The surface this nanobody covers is a largely hydrophobic helix face, flanked by loops and by the C-terminal tail of the target, the UPF0102 protein SAMN05216391_10497 from Eubacteriales. All structures and outcomes here are model predictions, not experimental results.

Target sequence: MSKRSVGDIYEQKAAQFLEKKGYQILARNYHTRFGEIDLVALDEGVLCFVEVKYRKDNRFGSPQEAVDIKKQKRLSYSAAVYVMKEKIALERAMRFDVVGILGEEYVLIKDAFPYLGD

Starting nanobody: EVQLAESGGGLVEPGGSLRLSCAASGRVSSSTTYGWGRQAPGKQRELVATIFGDDIEIYVDSVKGRFTISRDNAKNTVYLQMNSLKPEDTAVYYCNAVSPDGEGRSTNSWGQGTQVTVSS

Predicted complex (target, then binder):
């Protein structure tokens, strides 16, 4: 319970950070059979699937580290599920973003990786 | 760049079947993700089925168990087998391809569409 509660806190912090940047949060912890999408949001009409990465300090790597290819694939599958279930028009622009949190510092990486199955 | 040409649409009675084909040419590979979208009159284009480069298939709930997406990499062709067709399946069906461009980006291409009409 407490382990999951910590992750929820940082996803909430990422959502607040994005709202201050003008994003509109549409969903949190969107579950699919391929995993969860941490946040789904709109940024100036672009549908964003957001991965939140958190580290307490630098000793175990940077939260800005690239999302590995296996996670990228699962996020792409989950995005397809979201589009189908929420009936998103395919003309809508979409992208994957990453919010990195290191202690109290935030980094937003827009368009962090492509929509790929590979 | 990728060019897509759909075929196989037509008029069919409820409960019938159709098989759509989409011939792909240009910059395609076994890593290409294919899909089918459809656009009913007065509505926006919606995603119906997707087949990823690793052959994971994803379908919208309204067609699960009735439609099957498949691919033949030797022919660069993707198919949509549509069974147990219903009037609400009436739409223009569009083939889609998303291919990596080798620069960390993806190209997204759509065909011109093929009409499917389900009516008694």
């Amino acid at each position: 319970m407490s382990k999951r509660s910590v992750g929820d806190i940082y996803e909430q912090k990422a959502a607040q950070f994005l709202e201050k940047k003008g994003y509109q949060i549409l969903a949190r912890n969107y579950h699919t059979r391929f995993g969860e999408i941490d946040l789904v949001a709109l940024d100036e009409g672009v549908l964003c699937f957001v991965e939140v990465k958190y580290r307490k300090d630098n000793r175990f790597g940077s939260p800005q580290e690239a999302v590995d290819i296996k996670k990228q694939k699962r996020l792409s599958y989950s995005a397809a599920v979201y589009v189908m279930k929420e009936k998103i028009a395919l003309e809508r622009a979409m992208r994957f973003d990453v919010v990195g949190i290191l202690g109290e510092e935030y980094v937003l990486i827009k368009d962090a990786f492509p929509y790929l199955g590979d | 760049e990728v060019q897509l040409a759909e075929s196989g649409g037509g008029l069919v009675e409820p409960g019938g079947s159709l098989r759509l084909s989409c011939a792909a040419s240009g910059r395609v590979s076994s890593s290409t993700t294919y899909g089918w979208g459809r656009q009913a009159p007065g509505k926006q284009r919606e995603l119906v089925a997707t087949i990823f480069g690793d052959d994971i298939e994803i379908y919208v709930d309204s067609v699960k168990g009735r439609f099957t997406i498949s691919r033949d990499n030797a022919k660069n062709t993707v198919y949509l087998q549509m069974n147990s067709l219903k009037p609400e399946d009436t739409a223009v069906y569009y083939c889609n391809a998303v291919s990596p461009d080798g620069e960390g980006r993806s190209t997204n291409s759509w065909g011109q569409g093929t009409q499917v009409t389900v009516s008694s």

Numbering runs sequentially along each chain, not by an antibody scheme. At the start, CDR2 lay across the helix. Binder F52 packed against target S76, Y77, A80 and Y115, binder D54 hydrogen-bonded to target Y77, and binder I56 and I58 met target F34 and Y77, with I58 also reaching target V81 and M84. Framework residues R45, L47, V60 and W110 together covered target V83, M84 and L90, while V98, P100 and S106 in CDR3 held the tail. Each design was made from the best one so far, the parent sequence.

## Design 1: CDR2 and CDR3

In the computational screen, I56T, E57I, P100F and G104E were predicted to weaken binding. Threonine 56 kept target F34 but lost target Y77, and phenylalanine 100 only grazed target P114 where proline had packed against target L116. Binder F52 also lost target Y115. The backbone hydrogen bond from position 57 to target R33 survived, so reduced packing seems the likelier cost.

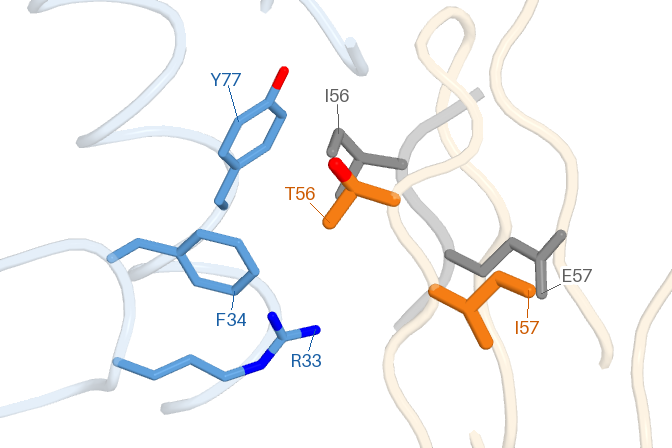
I56T and E57I near target R33, F34 and Y77, with old side chains gray, new ones orange and target residues blue. In every panel, a dashed line is a polar contact in that particular model; the text follows the consensus of the predictions, so the two can differ.

## Design 2: The interface margins

Engineered into the parent sequence, S30A, S31Y, T50F and Y59L greatly loosened predicted binding, leaving no reliable pose. Neither serine had made steady contact, and binder T50 and Y59 had only brushed target M84. These contacts do not explain so large a loss.

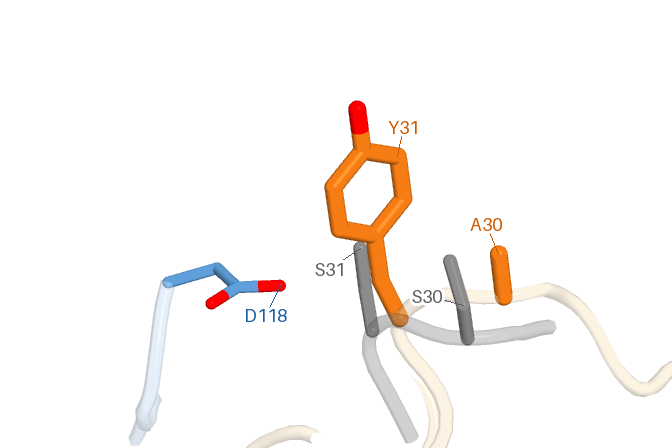
S31Y and S30A near target D118.

## Design 3: All three loops

Carrying S31H, D54Y, I56P and P100I, the binder was severely impaired in modelled binding and could not be placed with confidence. The swaps replaced two partners of target Y77, binder D54 and I56. Proline may also have distorted the CDR2 backbone.

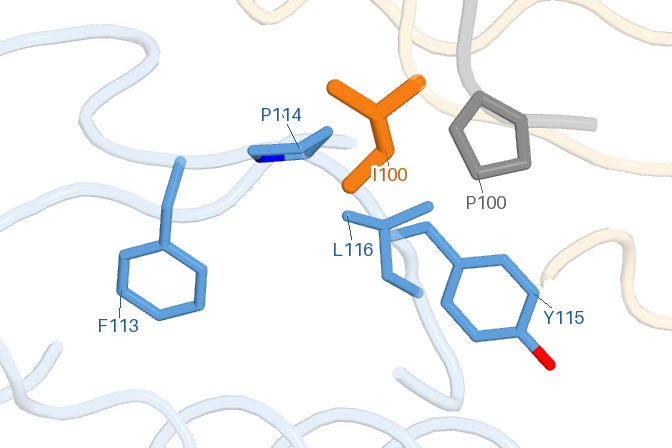
P100I beside target F113, P114, Y115 and L116.

## Design 4: Positions 104 and 106

Predicted binding strength for the G104A and S106E variant was far lower than for the parent sequence, and no convincing complex emerged. Binder S106 had hydrogen-bonded to the backbone of target Y115, with binder G104 just touching target P114. Glutamate is longer than serine and lacks its hydroxyl, though losing glycine's flexibility could also have mattered.

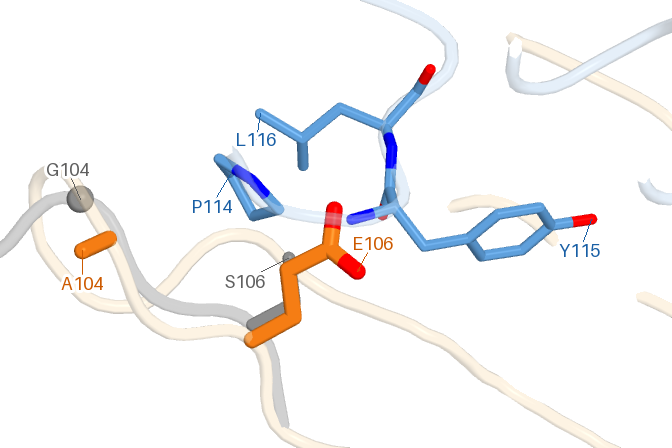
S106E and G104A beside target P114, Y115 and L116.

## Design 5: Aromatics at 54 and 106

The swaps S31D, D54W, G104Q and S106Y were predicted to weaken binding sharply, and the pose became uncertain. Bulky rings replaced the small side chains that had hydrogen-bonded to target Y77 and Y115, plausibly disturbing both sides of the interface at once.

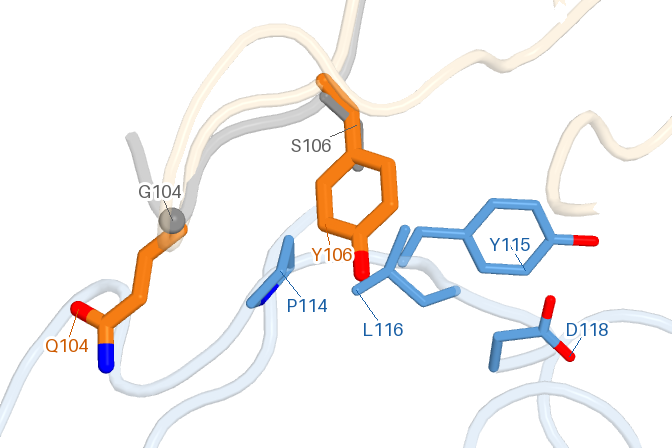
S106Y and G104Q near target P114, Y115, L116 and D118.

## Design 6: Along CDR2

Introducing G53N, D54P, I56F and Y59F loosened modelled binding greatly, with no dependable pose. Proline could not reproduce the hydrogen bond from binder D54 to target Y77, and phenylalanine 56 may have fitted poorly where isoleucine had met target F34 and Y77.

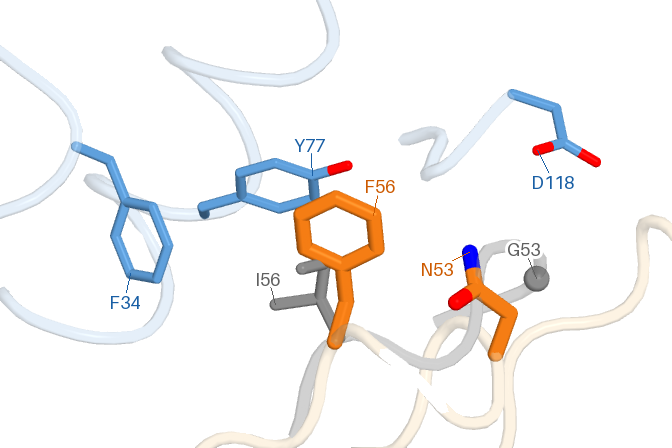
I56F and G53N with target F34, Y77 and D118.

## Design 7: CDR2 and position 100

With T50Q, G53Y, D54Q and P100R, the binder was impaired in predicted binding. Glutamine 50 gained a hydrogen bond to target Y115, and tyrosine 53 grazed target K73. Arginine 100 traded target L116 for packing on target P114 and a salt bridge to target D111. Glutamine 54, however, lost the bond to target Y77, and the new contacts apparently did not repay the losses.

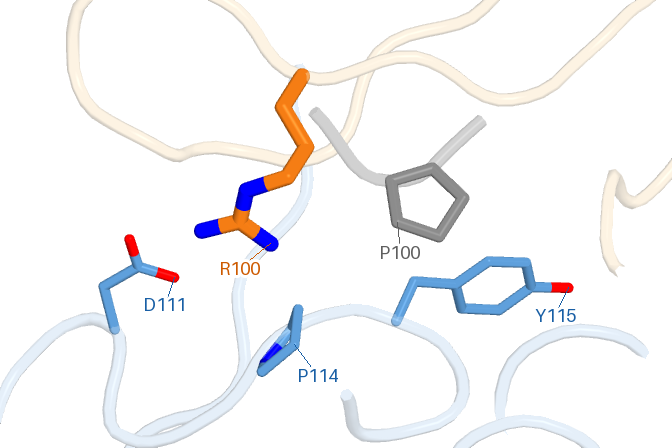
P100R with target D111, P114 and Y115.

## Design 8: Positions 58 and 100

Computed binding for the I58S and P100D variant was far weaker than for the parent sequence, and its placement was unreliable. Binder I58 had bridged target F34 and the helix, while binder P100 had rested on target L116. A small hydroxyl and a carboxylate are probably poor substitutes against such nonpolar surfaces.

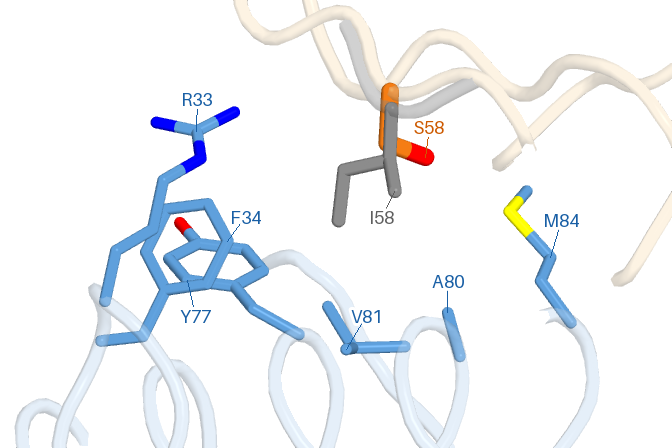
I58S among target F34, Y77, A80, V81 and M84.

## Design 9: A pair in each of two loops

In the screen, F52N, G53T, G104E and S106I were predicted to weaken binding greatly. No trustworthy pose remained. The binder had given up both the ring lying on the target helix and the hydroxyl bonded to target Y115, and either loss could have contributed.

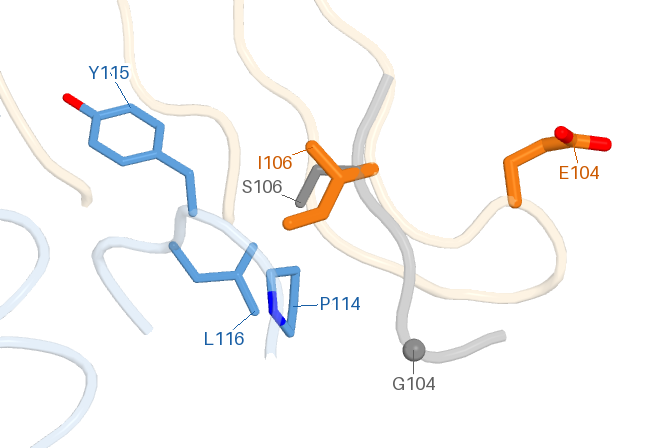
S106I and G104E beside target P114, Y115 and L116.

## Design 10: Positions 31 and 53

Engineered into the parent sequence, S31N and G53S tightened predicted binding, and both were carried forward. Asparagine 31 lightly touched target L116, where serine had made no steady contact. Position 53 still had no steady partner, and binder E57 lost its backbone bond to target R33. The contacts hardly explain the gain, which may reflect loop conformation.

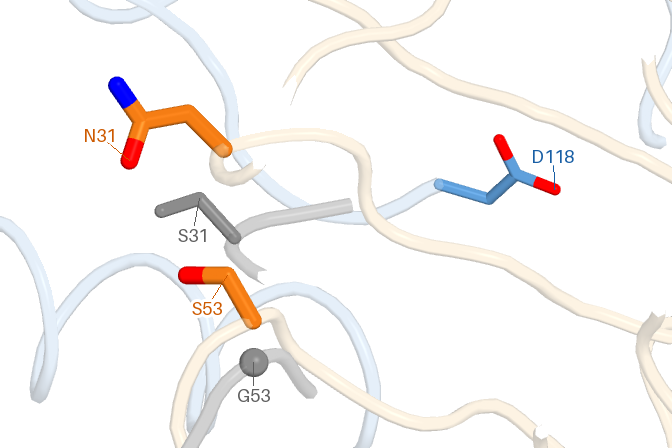
S31N and G53S with target D118.

## Design 11: The helix contacts and position 104

Carrying F52Q, D54L, I58V and G104V, the binder was predicted to bind far less well than the new parent sequence, with no settled pose. Three partners of target Y77 changed together: the ring at 52 disappeared, position 54 lost its hydrogen-bonding group, and position 58 was shortened.

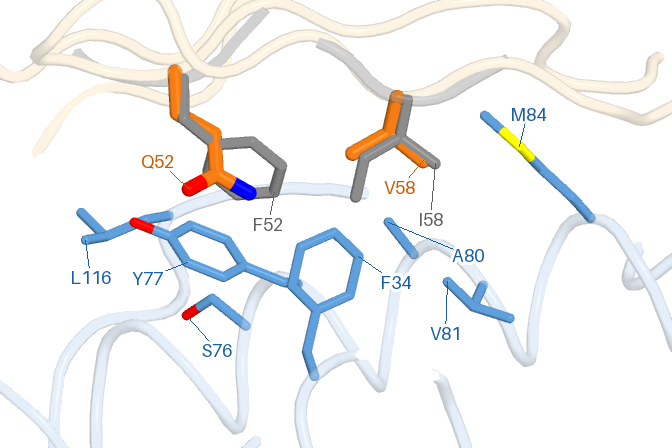
I58V and F52Q with target F34, Y77, M84 and L116.

## Design 12: Positions 54, 56, 59 and 100

Modelled binding strength for the D54F, I56T, Y59V and P100V variant fell far below that of the parent sequence, and the complex was poorly defined. Binder Y59 and P100 had made only glancing contacts, so suspicion falls more on positions 54 and 56, which had both engaged target Y77.

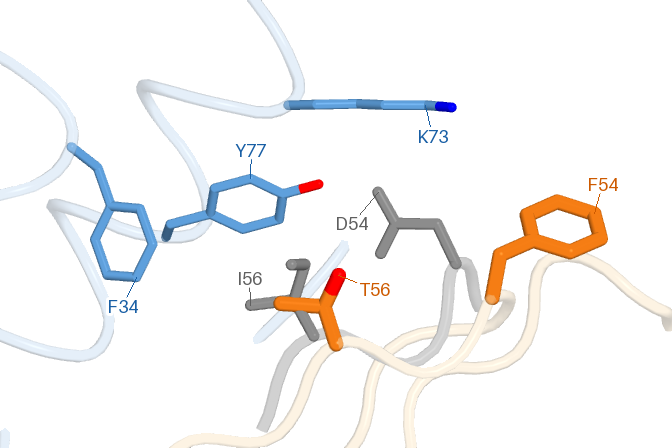
D54F and I56T near target F34, K73 and Y77.

## Design 13: Positions 33, 52, 96 and 98

Together, T33F, F52I, N96T and V98S were predicted to weaken binding severely, leaving the pose in doubt. Binder F52 had packed against target S76, Y77 and L116, and binder V98 against target Y115. Isoleucine and serine probably covered these surfaces less well.

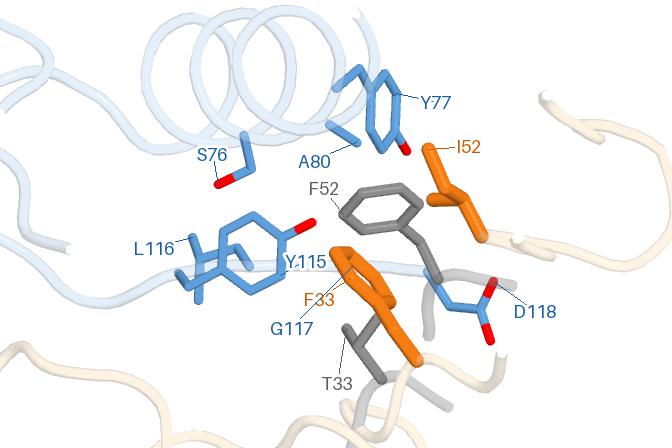
F52I and T33F with target S76, Y77, Y115 and L116.

## Design 14: Positions 33, 52, 99 and 107

Built into the parent sequence, T33S, F52Y, S99W and T107V tightened computed binding, and all four were kept. Tyrosine 52 no longer packed on target S76, but retained target Y77 and L116 and added a hydrogen bond to target Y115. It is the likeliest contributor, though never tested alone, since position 33 still only grazed target L116 and positions 99 and 107 made no steady contact.

Elsewhere, binder E57 regained its bond to target R33, and binder K64 no longer sat close to that like charge. Binder R45 lost a salt bridge to target E91, and binder L47 lost target V83.

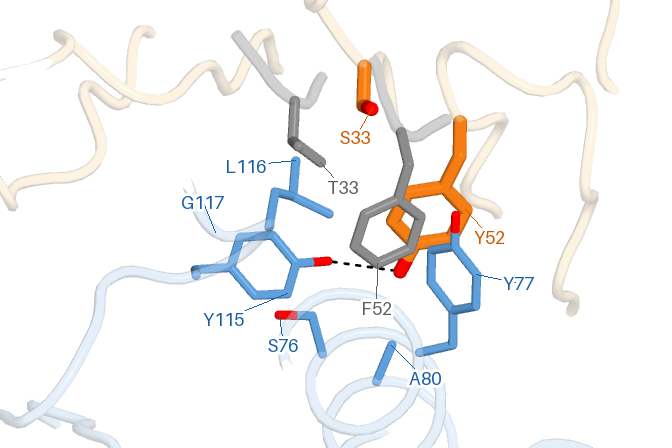
F52Y and T33S with target S76, Y77, Y115 and L116.

## Design 15: Positions 52, 58, 59 and 100

Bearing Y52W, I58L, Y59D and P100S, the binder was greatly impaired in predicted binding and had no reliable placement. Tryptophan lacks the tyrosine hydroxyl that probably bonded to target Y115, and leucine branches differently from isoleucine. Shape may matter as much as hydrophobicity here, although the other two swaps cloud that reading.

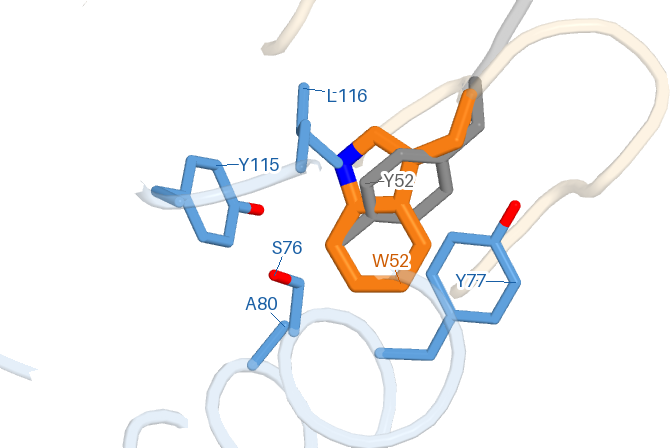
Y52W among target S76, Y77, A80, Y115 and L116.

## Design 16: Positions 32, 50, 100 and 108

Predicted binding strength for the T32I, T50I, P100L and N108T variant was higher, and it became the parent sequence. Isoleucine 50 packed against target M84, which threonine had only brushed. Leucine 100 lay against target P114, L116 and D118, where proline had just grazed the end of the tail. Positions 32 and 108 made no steady contact, so the added packing plausibly drove the gain, despite a lost backbone hydrogen bond between binder R45 and target L90.

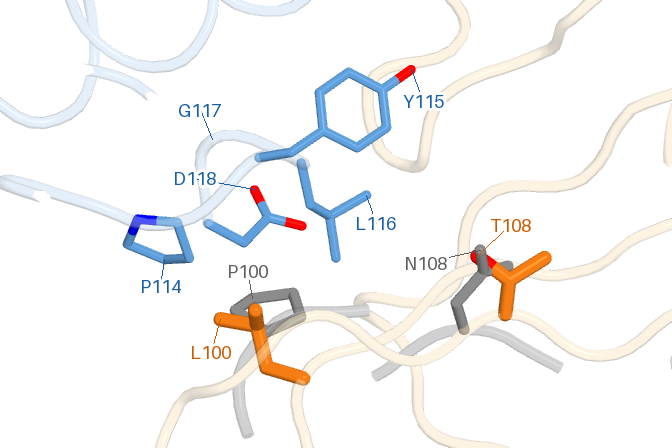
P100L and N108T along target P114 to D118.

## Design 17: Positions 56 and 58

In the screen, I56F and I58D were predicted to weaken binding drastically, with no credible pose. Aspartate 58 would put a charge among target F34, Y77, V81 and M84, probably at a high cost in desolvation. The ring at 56 may have crowded the same patch.

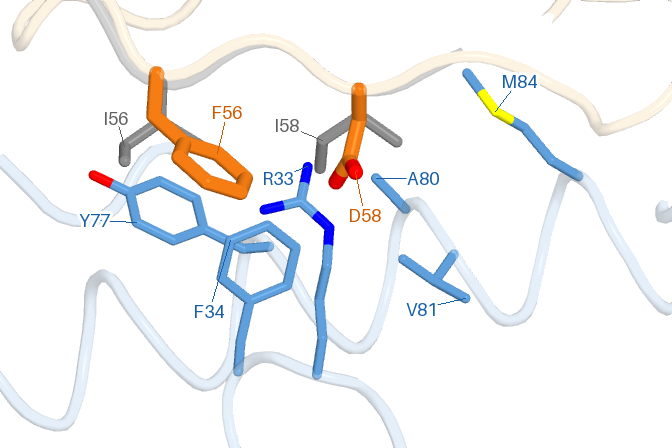
I58D and I56F with target F34, Y77, V81 and M84.

## Design 18: Three charges and an alanine

Placed in the parent sequence, Y52R, I56A, Y59E and L100R greatly loosened modelled binding, and the pose was unresolved. Arginines replaced two side chains that had packed against target L116, while alanine offered less surface to target F34 and Y77. Much of the nonpolar fit was presumably lost.

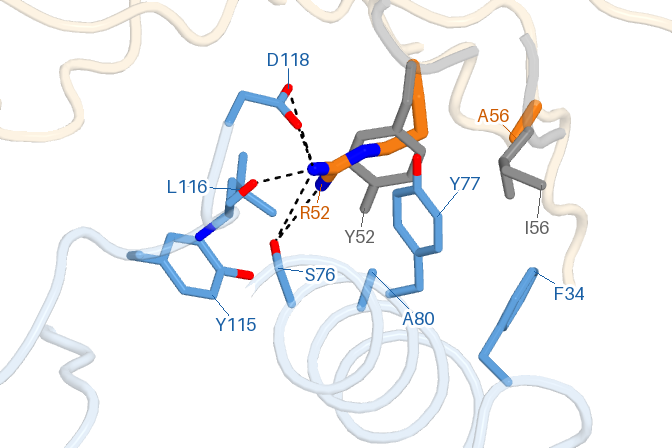
Y52R and I56A with target F34, Y77, Y115 and L116.

## Design 19: Positions 31 and 53 again

Carrying N31S and S53G, which restored the starting residues, the binder was predicted to bind far more weakly than the parent sequence. Position 31 lost its light touch on target L116 and D118, and position 53 remained without a partner. Binder I32 and Y52 gained target G117, but binder V60, V98 and L100 lost target M84, L116 and D118, respectively. This suggests that the pair acted indirectly on how the binder sat, though the two swaps were never separated.

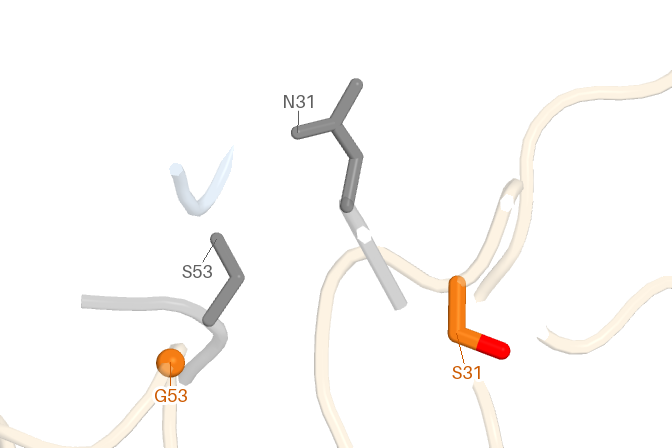
N31S and S53G, with no target residue near enough to draw.

## What the target wants

Design 16 was the best overall, with far stronger predicted binding than the start and a confidently modelled interface. It carried S31N, T32I, T33S, T50I, F52Y, G53S, S99W, P100L, T107V and N108T.

Final sequence: EVQLAESGGGLVEPGGSLRLSCAASGRVSSNISYGWGRQAPGKQRELVAIIYSDDIEIYVDSVKGRFTISRDNAKNTVYLQMNSLKPEDTAVYYCNAVWLDGEGRSVTSWGQGTQVTVSS

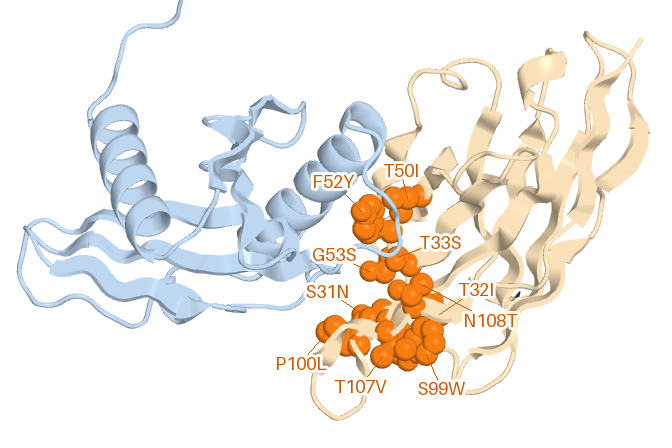
The final complex, with the target pale blue, the binder pale orange and side chains changed from the start as orange spheres.

The predictions favor a closely fitted hydrophobic core. Binder I56 and I58 cover target F34 and Y77, binder L47, I50, I58 and V60 surround target M84, and binder R45, L47 and W110 meet target L90. On the target's tail, they favor aliphatic side chains such as binder V98 and L100, although isoleucine and valine at 100 appeared only in weaker-scoring combinations.

Around that core, they favor a few well-placed hydrogen bonds: aspartate 54 to target Y77, tyrosine 52 to target Y115, and serine 106 to the backbone of that same residue. They also favor keeping binder N31 and S53 together, despite their scant direct contact.

The predictions argue against charged or small polar residues at binder position 58, losing the ring at 52, and enlarging 106. Every design that replaced binder D54, I56 or I58 fared worse, even with conservative substitutions. Because swaps always came in groups, these preferences for individual positions remain inferences.